Biochemist: The target is a RidA family protein from Streptomycetaceae: MTLDEDLTLIDRLRLREFPAVPGRSGMVESGPGYHIAGLRVSEEFWDADAAEVAEAEEEFTAELTALVQALSLRWGAPETVDLTAQLERSAQGLPVRPPLDTLCGYVPRMQGWRVQGRWIGVGVGQGARELPFQLVAAIGEEGV

The starting binder is a nanobody, numbered sequentially along its chain: EVQLVESGGGLVQAGGSLRLSCVASGISSRLNTMAWYRQPPGNERDWVATILLFATSYADSVKGRFTVSRDNAKNTLYLQMNSLEPEDTATYYCWDYIRGIWGQGTLVTVSS

Predicted starting complex, target first:
């Protein structure tokens, strides 16, 4: 997807009601208190060398940077959200608010905004070395 | 405590089909980054399939025959296995990347 397509999707999702039951439509998963969009997913790296992984990480980081810059023009500077605590809670089976309960498993850090009563975040993650990088956008309730 | 329980294994003739289930239990369980592995008798565990929030991938030996899917409303991971071969005989395990836990396994036996 292009940057303009990402921005359009994020604007649409932040205004969409949260469904009562988890569900998926294309690259968007939604449920009570959340929408999560997979903006881009890389190849997997089961047999890749370190240079191949680093190149993909650089590419996804650059795309995240462009997205953050564009959103910051609209909504101001983001707040950086470190998901380490949420990952620790999730690993212990303790509750974590959506969408962070899902994202903490593969996104270490997000850039977030509070806009018109909702939380909006973007980030890049990789669940394990062999797994793809994922550029994601997420919408949550304001208290996220 | 979060736990994974596989079911759906059994005896099936070559060419047949089975659907395995992996049910997660525990508060706030979500099946976001999961895999199926299998351990043939007397061998090491081999990767079968991985499911992420927005992507799936498969070992070459099962591509086109196996499909991994997820029902988050039921906290259940599925493996649909079609066109089964005797070489698919194994104990099948689900794996949760986030929590670092394995299920107990379910035995699949494919007879010729």
């Amino acid at each position: 997807m292009t940057l303009d397509e990402d921005l359009t999707l994020i604007d649409r999702l932040r205004l969409r009601e949260f469904p009562a039951v988890p569900g998926r439509s294309g690259m968007v998963e939604s449920g009570p208190g959340y929408h999560i969009a997979g903006l881009r997913v890389s190849e997997e790296f089961w047999d890749a060398d370190a240079a191949e992984v680093a190149e993909a990480e650089e590419e996804f980081t650059a795309e995240l940077t462009a997205l953050v810059q564009a959103l910051s023009l609209r909504w101001g500077a983001p707040e950086t959200v470190d998901l380490t605590a949420q990952l620790e809670r999730s690993a212990q089976g303790l509750p974590v608010r959506p969408p962070l309960d899902t994202l903490c498993g593969y996104v270490p850090r997000m850039q977030g905004w509070r806009v018109q009563g909702r939380w909006i975040g973007v980030g890049v993650g990789q669940g394990a070395r062999e797994l793809p990088f994922q550029l994601v956008a997420a919408i949550g309730e304001e208290g996220v | 405590e979060v736990q994974l329980v596989e079911s759906g294994g059994g005896l099936v003739q070559a060419g047949g089909s089975l659907r395995l289930s992996c049910v997660a239990s525990g508060i706030s369980s979500r099946l976001n980054t999961m895999a199926w592995y299998r351990q043939p008798p007397g061998n090491e565990r081999d990767w079968v399939a991985t499911i992420l929030l927005f992507a799936t991938s498969y070992a070459d030996s099962v591509k086109g025959r196996f499909t991994v899917s997820r029902d988050n409303a039921k906290n259940t991971l599925y493996l649909q296995m079609n066109s089964l071969e005797p070489e698919d005989t194994a104990t099948y395990y689900c794996w949760d990347y986030i929590r670092g836990i394995w299920g107990q396994g379910t035995l699949v036996t494919v007879s010729s």

Structural biologist: All structures here are computed, so every effect on binding is a prediction rather than a measurement.

Biochemist: Is the binder worse after p.Arg99Pro than the reference, our best design so far?

Structural biologist: Yes, it is predicted to bind worse. Arg99, in the binder's CDR3, hydrogen-bonds to target Ser90 and rests against Ala91. Proline has neither the reach nor the donor groups and makes no lasting contact. Binder Tyr97 also loses its hydrogen bond to target Glu130.

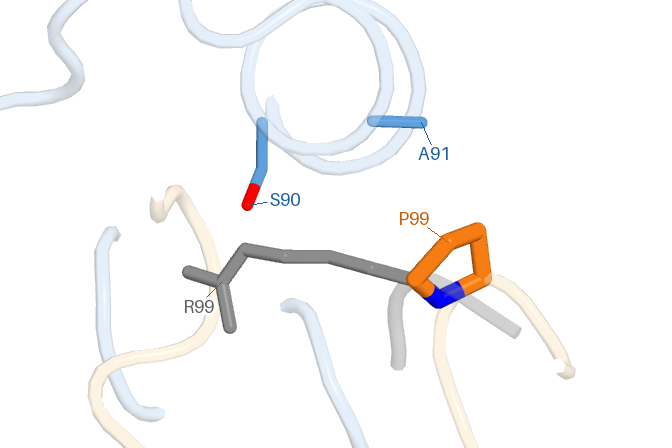
Close-up of p.Arg99Pro by target Ser90 and Ala91, with the old side chain gray, the new one orange and target residues blue. Only one of the repeated predictions is pictured each time, with dashes for its possible hydrogen bonds; some don't hold up in repeat predictions, and the text doesn't count them.

Biochemist: Imagine a version differing only by p.Arg30Pro. How does its affinity compare?

Structural biologist: Predicted affinity is roughly unchanged. In CDR1, Arg30 forms salt bridges with target Glu29 and Asp101 and hydrogen bonds with Tyr34 and Thr102. Proline merely leans on Asp101, and the contacts don't explain why that costs so little. The reference stays.

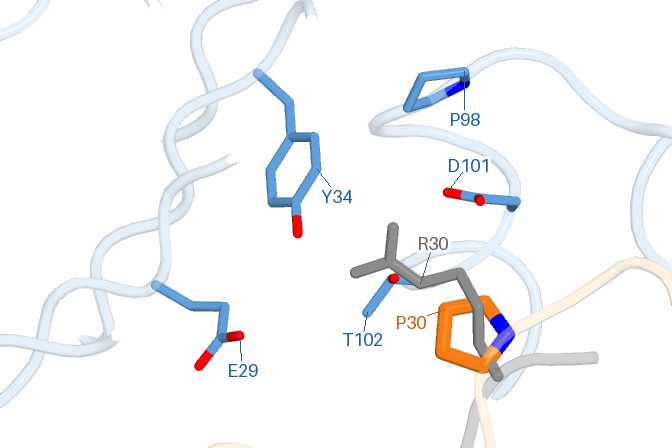
Close-up of p.Arg30Pro with target Glu29, Tyr34, Asp101 and Thr102.

Biochemist: Would you rate p.Leu52Trp positive, negative or null for affinity?

Structural biologist: Null, by the prediction, so we keep leucine. Leu52 in CDR2 sits against target Leu131 and Pro132. Tryptophan keeps Leu131, reaches Tyr106, Gln126 and Gly127, and adds a backbone hydrogen bond with Gln134. But the Pro132 contact goes, as does binder Tyr97's bond to target Glu130, so gains and losses may cancel.

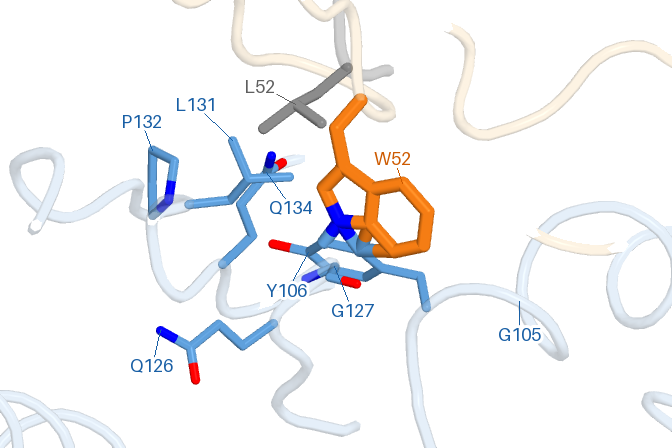
Close-up of p.Leu52Trp with target Tyr106, Gln126, Gly127, Leu131, Pro132 and Gln134.

Biochemist: Does binding get worse or better with p.Phe54Tyr?

Structural biologist: Worse, the models suggest. Phe54 in CDR2 nestles among target Arg24, Met27, Val28, Ile36, Ala37 and Gly38. With tyrosine, no reliable binding arrangement emerges, so any explanation is tentative. This snug, largely nonpolar site may lack room or a partner for the added hydroxyl.

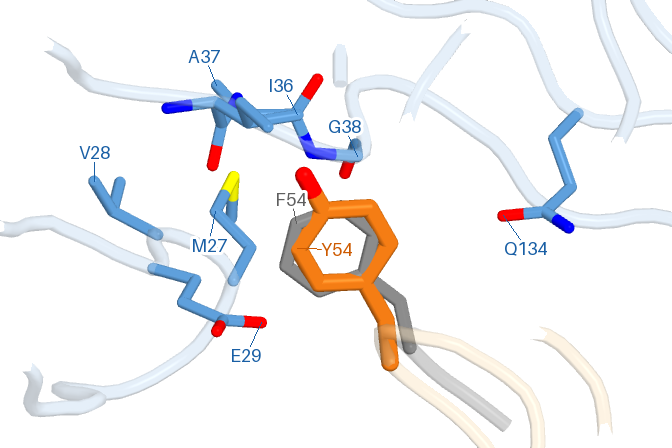
Close-up of p.Phe54Tyr with target Met27, Val28, Ile36, Ala37 and Gly38.

Biochemist: Does p.Thr33Asp impair binding?

Structural biologist: No, it improves predicted binding and becomes the reference. Thr33 in CDR1 only grazes target Tyr106 and Leu131, and aspartate does much the same, also brushing Gly127. Elsewhere, binder Ser28 gains a backbone-to-backbone hydrogen bond with target Gly93, and binder Arg70 no longer sits near the like-charged target Arg24. The benefit may therefore be indirect.

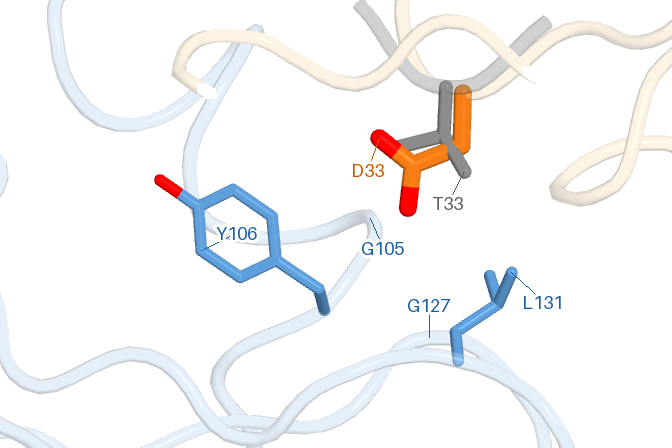
Close-up of p.Thr33Asp with target Tyr106, Gly127 and Leu131.

Biochemist: Is the binder worse than this reference after p.Arg99Asp?

Structural biologist: Yes, far worse in the prediction. Arg99 hydrogen-bonds to both the side chain and backbone of target Ser90 and touches Ala91, whereas the aspartate version cannot be placed with confidence. Taken with proline, this suggests the target helix here favors a long hydrogen-bond donor.

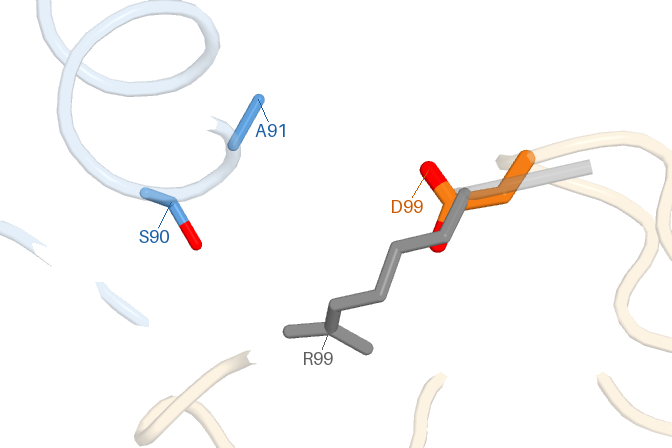
Close-up of p.Arg99Asp with target Ser90 and Ala91.

Biochemist: Suppose the only difference is p.Leu53Phe. How does affinity compare?

Structural biologist: It is predicted to be lower. Leu53 in CDR2 lies against target Glu29 and Ile36, its backbone hydrogen-bonded to Arg24. Phenylalanine keeps all that and reaches Thr102. However, binder Phe54 loses contact with target Glu29, and binder Arg70 is back near target Arg24. The ring may nudge its neighbors out of place.

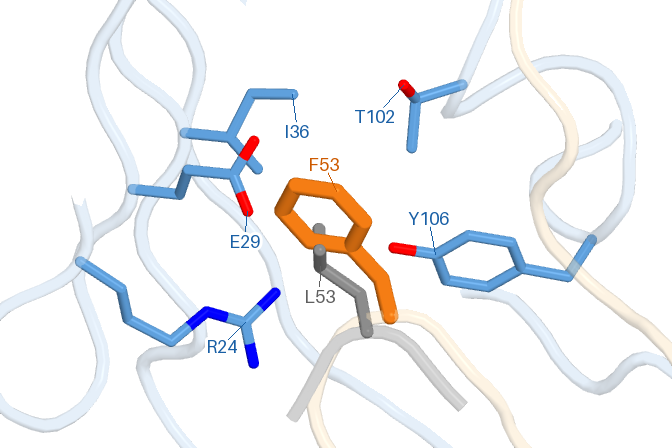
Close-up of p.Leu53Phe with target Arg24, Glu29, Ile36 and Thr102.

Biochemist: Is p.Ser57Gly positive, negative or null?

Structural biologist: Strongly negative, as modelled. Ser57 in CDR2 touches target Glu44 and hydrogen-bonds to it, a natural pairing of hydroxyl and carboxylate. The glycine version yields no trustworthy complex. Losing that hydroxyl and loosening the backbone could both contribute.

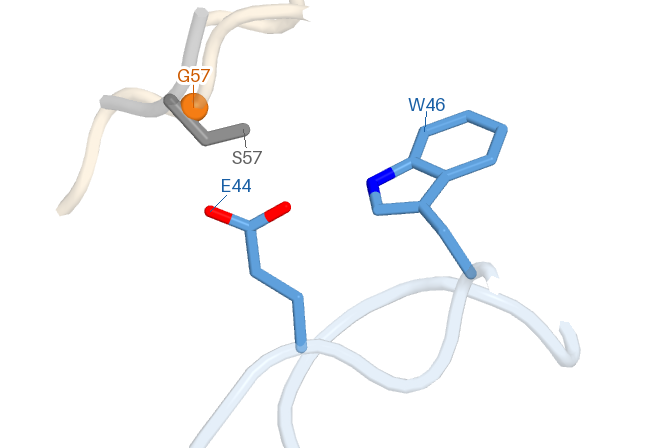
Close-up of p.Ser57Gly with target Glu44 and Trp46.

Biochemist: Does the next step, p.Ile98Val, make binding worse or better?

Structural biologist: Better, according to the prediction, and valine joins Asp33 in the reference. Both side chains rest on target Gly105 from CDR3, so the contacts don't explain the gain. Valine is one carbon smaller and may simply fit more comfortably against that helix.

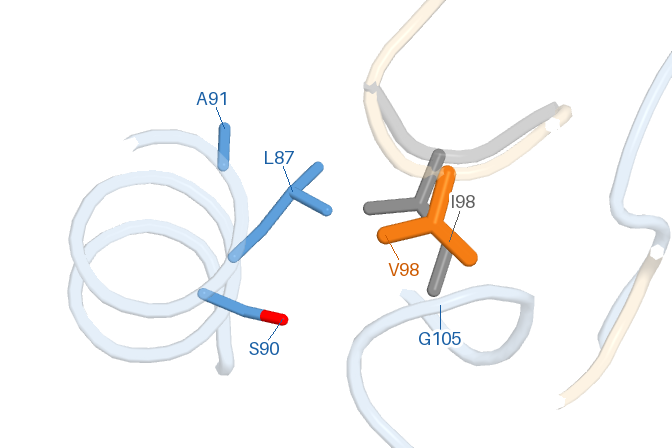
Close-up of p.Ile98Val with target Leu87, Ser90, Ala91 and Gly105.

Biochemist: Does p.Arg30Thr impair binding?

Structural biologist: Yes, predicted binding is impaired. Threonine keeps a hydrogen bond to target Thr102 but gives up the Glu29 salt bridge and the bond to Tyr34. Binder Ser28 also lets go of target Gly93 and Pro95. Since proline was tolerated in the starting design, lost charge alone is a poor explanation; the disturbance around Ser28 may matter more.

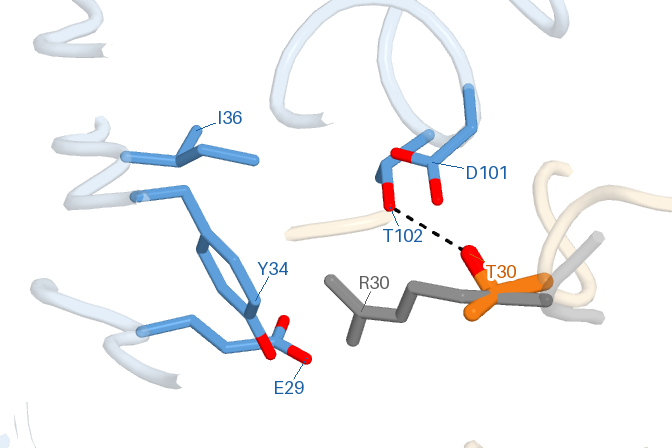
Close-up of p.Arg30Thr with target Glu29, Tyr34 and Thr102.

Biochemist: Is it a worse binder after p.Asn32Ser?

Structural biologist: Yes, it is expected to bind worse. Asn32 in CDR1 hydrogen-bonds to the backbone of target Thr102 and sits snugly against that residue. Serine keeps the bond but loses the close fit, which suggests that asparagine's size counts as well as its polarity.

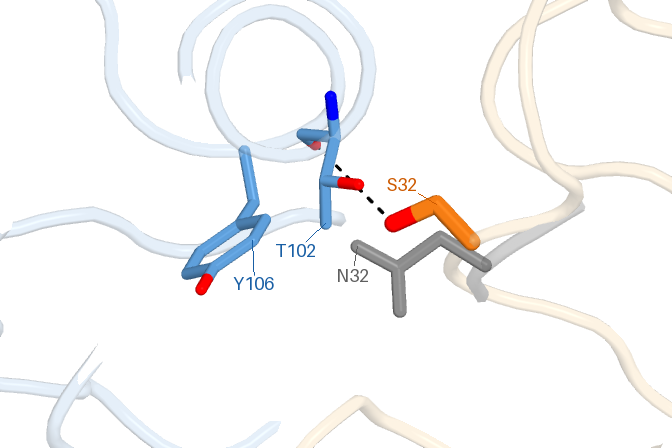
Close-up of p.Asn32Ser with target Thr102 and Tyr106.

Biochemist: Picture the reference with just p.Asp33Arg. What happens to affinity?

Structural biologist: Predicted affinity is much lower. Aspartate hardly meets the target, while arginine hydrogen-bonds to the backbones of target Gly105 and Gly127. Around it, binder Leu53 and Phe54 leave target Glu29 for other contacts, and binder Tyr97 loses target Ala128. I infer that the long, positive side chain forces a less favorable seating, despite its new bonds.

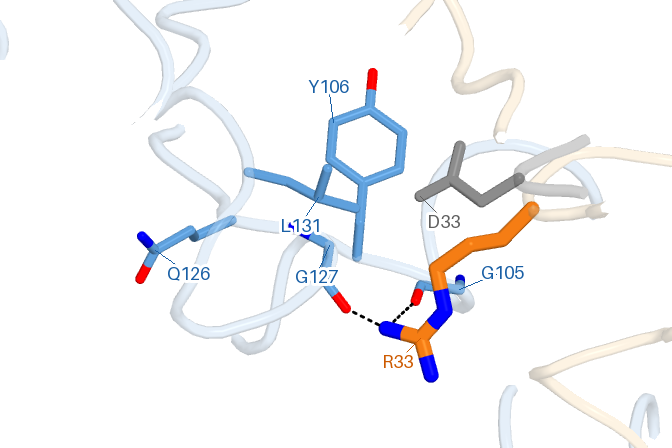
Close-up of p.Asp33Arg with target Gly105, Tyr106, Gly127 and Leu131.

Biochemist: How do you rate p.Thr50Leu: positive, negative or null?

Structural biologist: Positive in the models, so the reference now carries Leu50 with Asp33 and Val98. Thr50 in CDR2 only skims target Trp46 and Leu131. Leucine presses properly against Leu131, and binder Tyr97 gains packing against target Glu130. A longer, nonpolar side chain probably fills space beside a hydrophobic partner that threonine left underused.

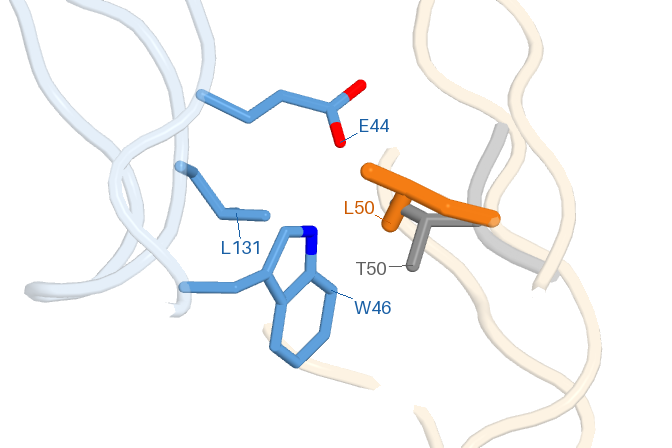
Close-up of p.Thr50Leu with target Trp46 and Leu131.

Biochemist: Is binding worse or better with p.Asn32Pro?

Structural biologist: Far worse, the prediction says. The hydrogen bond from Asn32 to the backbone of target Thr102 disappears, and proline finds no stable contact. Binder Ser28 also loses its backbone-to-backbone bond with target Gly93. Proline cannot donate a hydrogen bond and may bend CDR1, which would fit a heavier penalty than serine's.

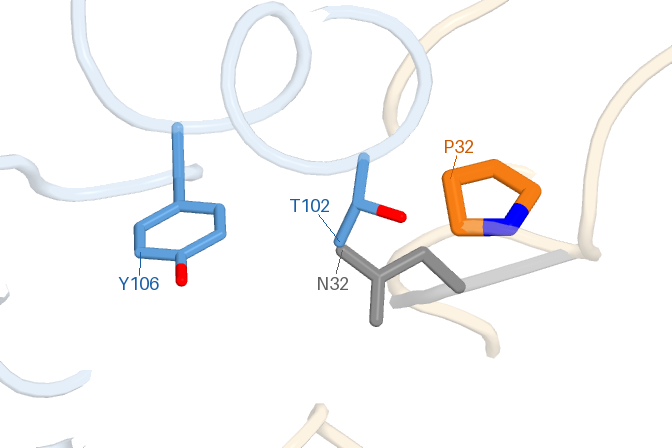
Close-up of p.Asn32Pro with target Thr102 and Tyr106.

Biochemist: Does p.Leu53Ala weaken binding?

Structural biologist: Yes, modelled binding weakens. Alanine retains the backbone hydrogen bond to target Arg24 but touches Tyr106 in place of Glu29 and Ile36. New packing of binder Arg30 and Asn32 against target Thr102 doesn't make up for it. With phenylalanine also behind, the site seems to favor leucine's intermediate size.

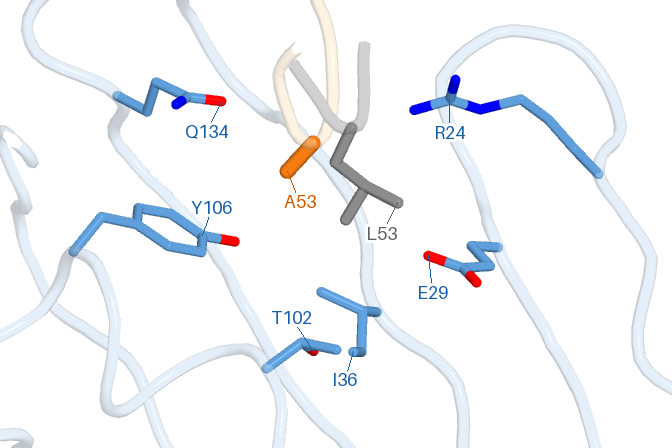
Close-up of p.Leu53Ala with target Arg24, Glu29, Ile36 and Tyr106.

Biochemist: Does p.Tyr97Thr leave us with a worse binder than the reference?

Structural biologist: Yes, a much worse one is predicted. Tyr97 in CDR3 spreads across target Ala128, Glu130 and Leu131 and hydrogen-bonds to Glu130. Threonine reaches only Leu131, and binder Ser28 loses its bonds to target Gly93. The target's 128–131 loop appears to need a broad ring with a polar tip.

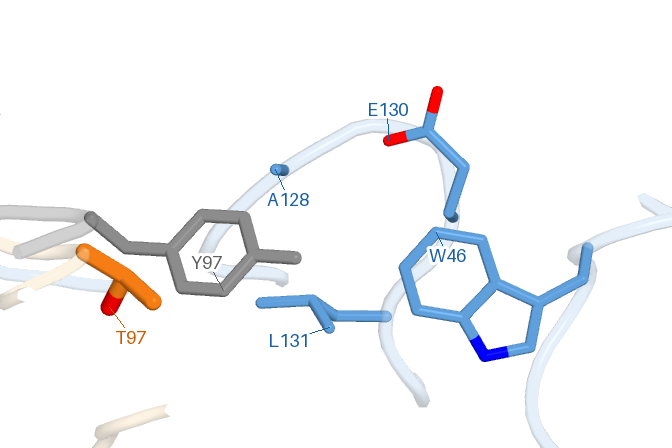
Close-up of p.Tyr97Thr with target Ala128, Glu130 and Leu131.

Biochemist: If p.Ser57Arg is the only swap, how does affinity compare?

Structural biologist: Computed affinity is far lower. Arginine replaces serine's hydrogen bond to target Glu44 with a salt bridge and also bonds to the backbone of Ser42. That looks attractive, and the contacts don't account well for the loss, though binder Arg70 again approaches target Arg24. Given glycine's result too, a small polar residue seems to suit this spot.

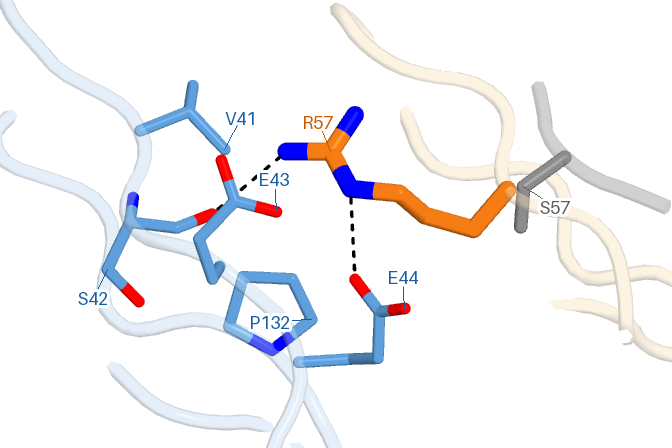
Close-up of p.Ser57Arg with target Ser42 and Glu44.

Biochemist: Is p.Val98His positive, negative or null for affinity?

Structural biologist: Strongly negative, by the prediction. Histidine keeps valine's contact with target Gly105 and adds a hydrogen bond to its backbone, so no lost contact explains this. Since valine also beat isoleucine, the space probably favors a compact, nonpolar side chain.

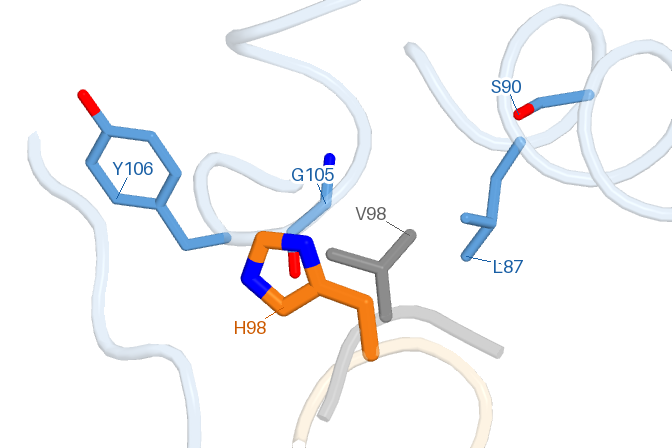
Close-up of p.Val98His with target Leu87, Ser90, Gly105 and Tyr106.

Biochemist: Which design comes out best overall?

Structural biologist: The one carrying p.Thr33Asp + p.Thr50Leu + p.Ile98Val. It is predicted to bind far better than the start, with a confidently modelled interface. Its sequence is: EVQLVESGGGLVQAGGSLRLSCVASGISSRLNDMAWYRQPPGNERDWVALILLFATSYADSVKGRFTVSRDNAKNTLYLQMNSLEPEDTATYYCWDYVRGIWGQGTLVTVSS

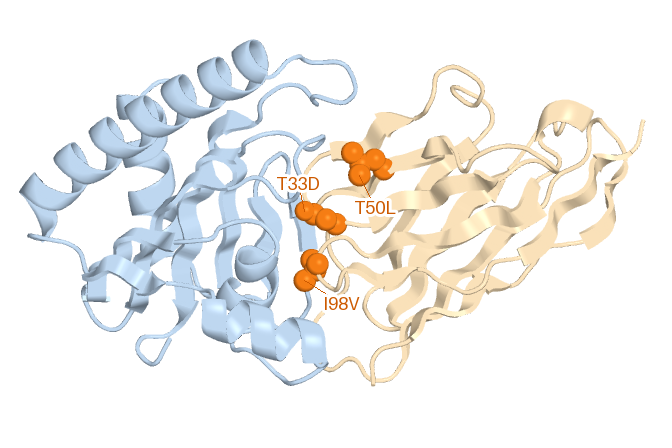
The whole final complex, with the target pale blue, the binder pale orange and the side chains that differ from the start as orange spheres.

Biochemist: So what does this target want from a binder?

Structural biologist: The predictions favor closely fitted nonpolar contacts in CDR2: Phe54 in the target site around Met27, Val28 and Ile36, Leu53 against target Ile36, and Leu50 and Leu52 on target Leu131. In CDR3, they favor Tyr97 across the target's Glu130 loop and a compact Val98 against target Gly105.

The preferred polar anchors are binder Asn32 to target Thr102, binder Ser57 to target Glu44, and binder Arg99 to target Ser90. Asp33 seems to help indirectly, and the hold of binder Ser28 on target Gly93 looks worth preserving. Binder position 52 tolerates tryptophan, and position 30 tolerated proline early on, though not threonine later.

They argue against proline at binder positions 32 and 99, aspartate at 99, a hydroxyl on Phe54, resizing Leu53, and shrinking Asn32, Ser57 or Tyr97. They also disfavor arginine at 33 or 57 and histidine at 98: each of these bulky swaps makes new polar bonds, yet is predicted to bind far worse.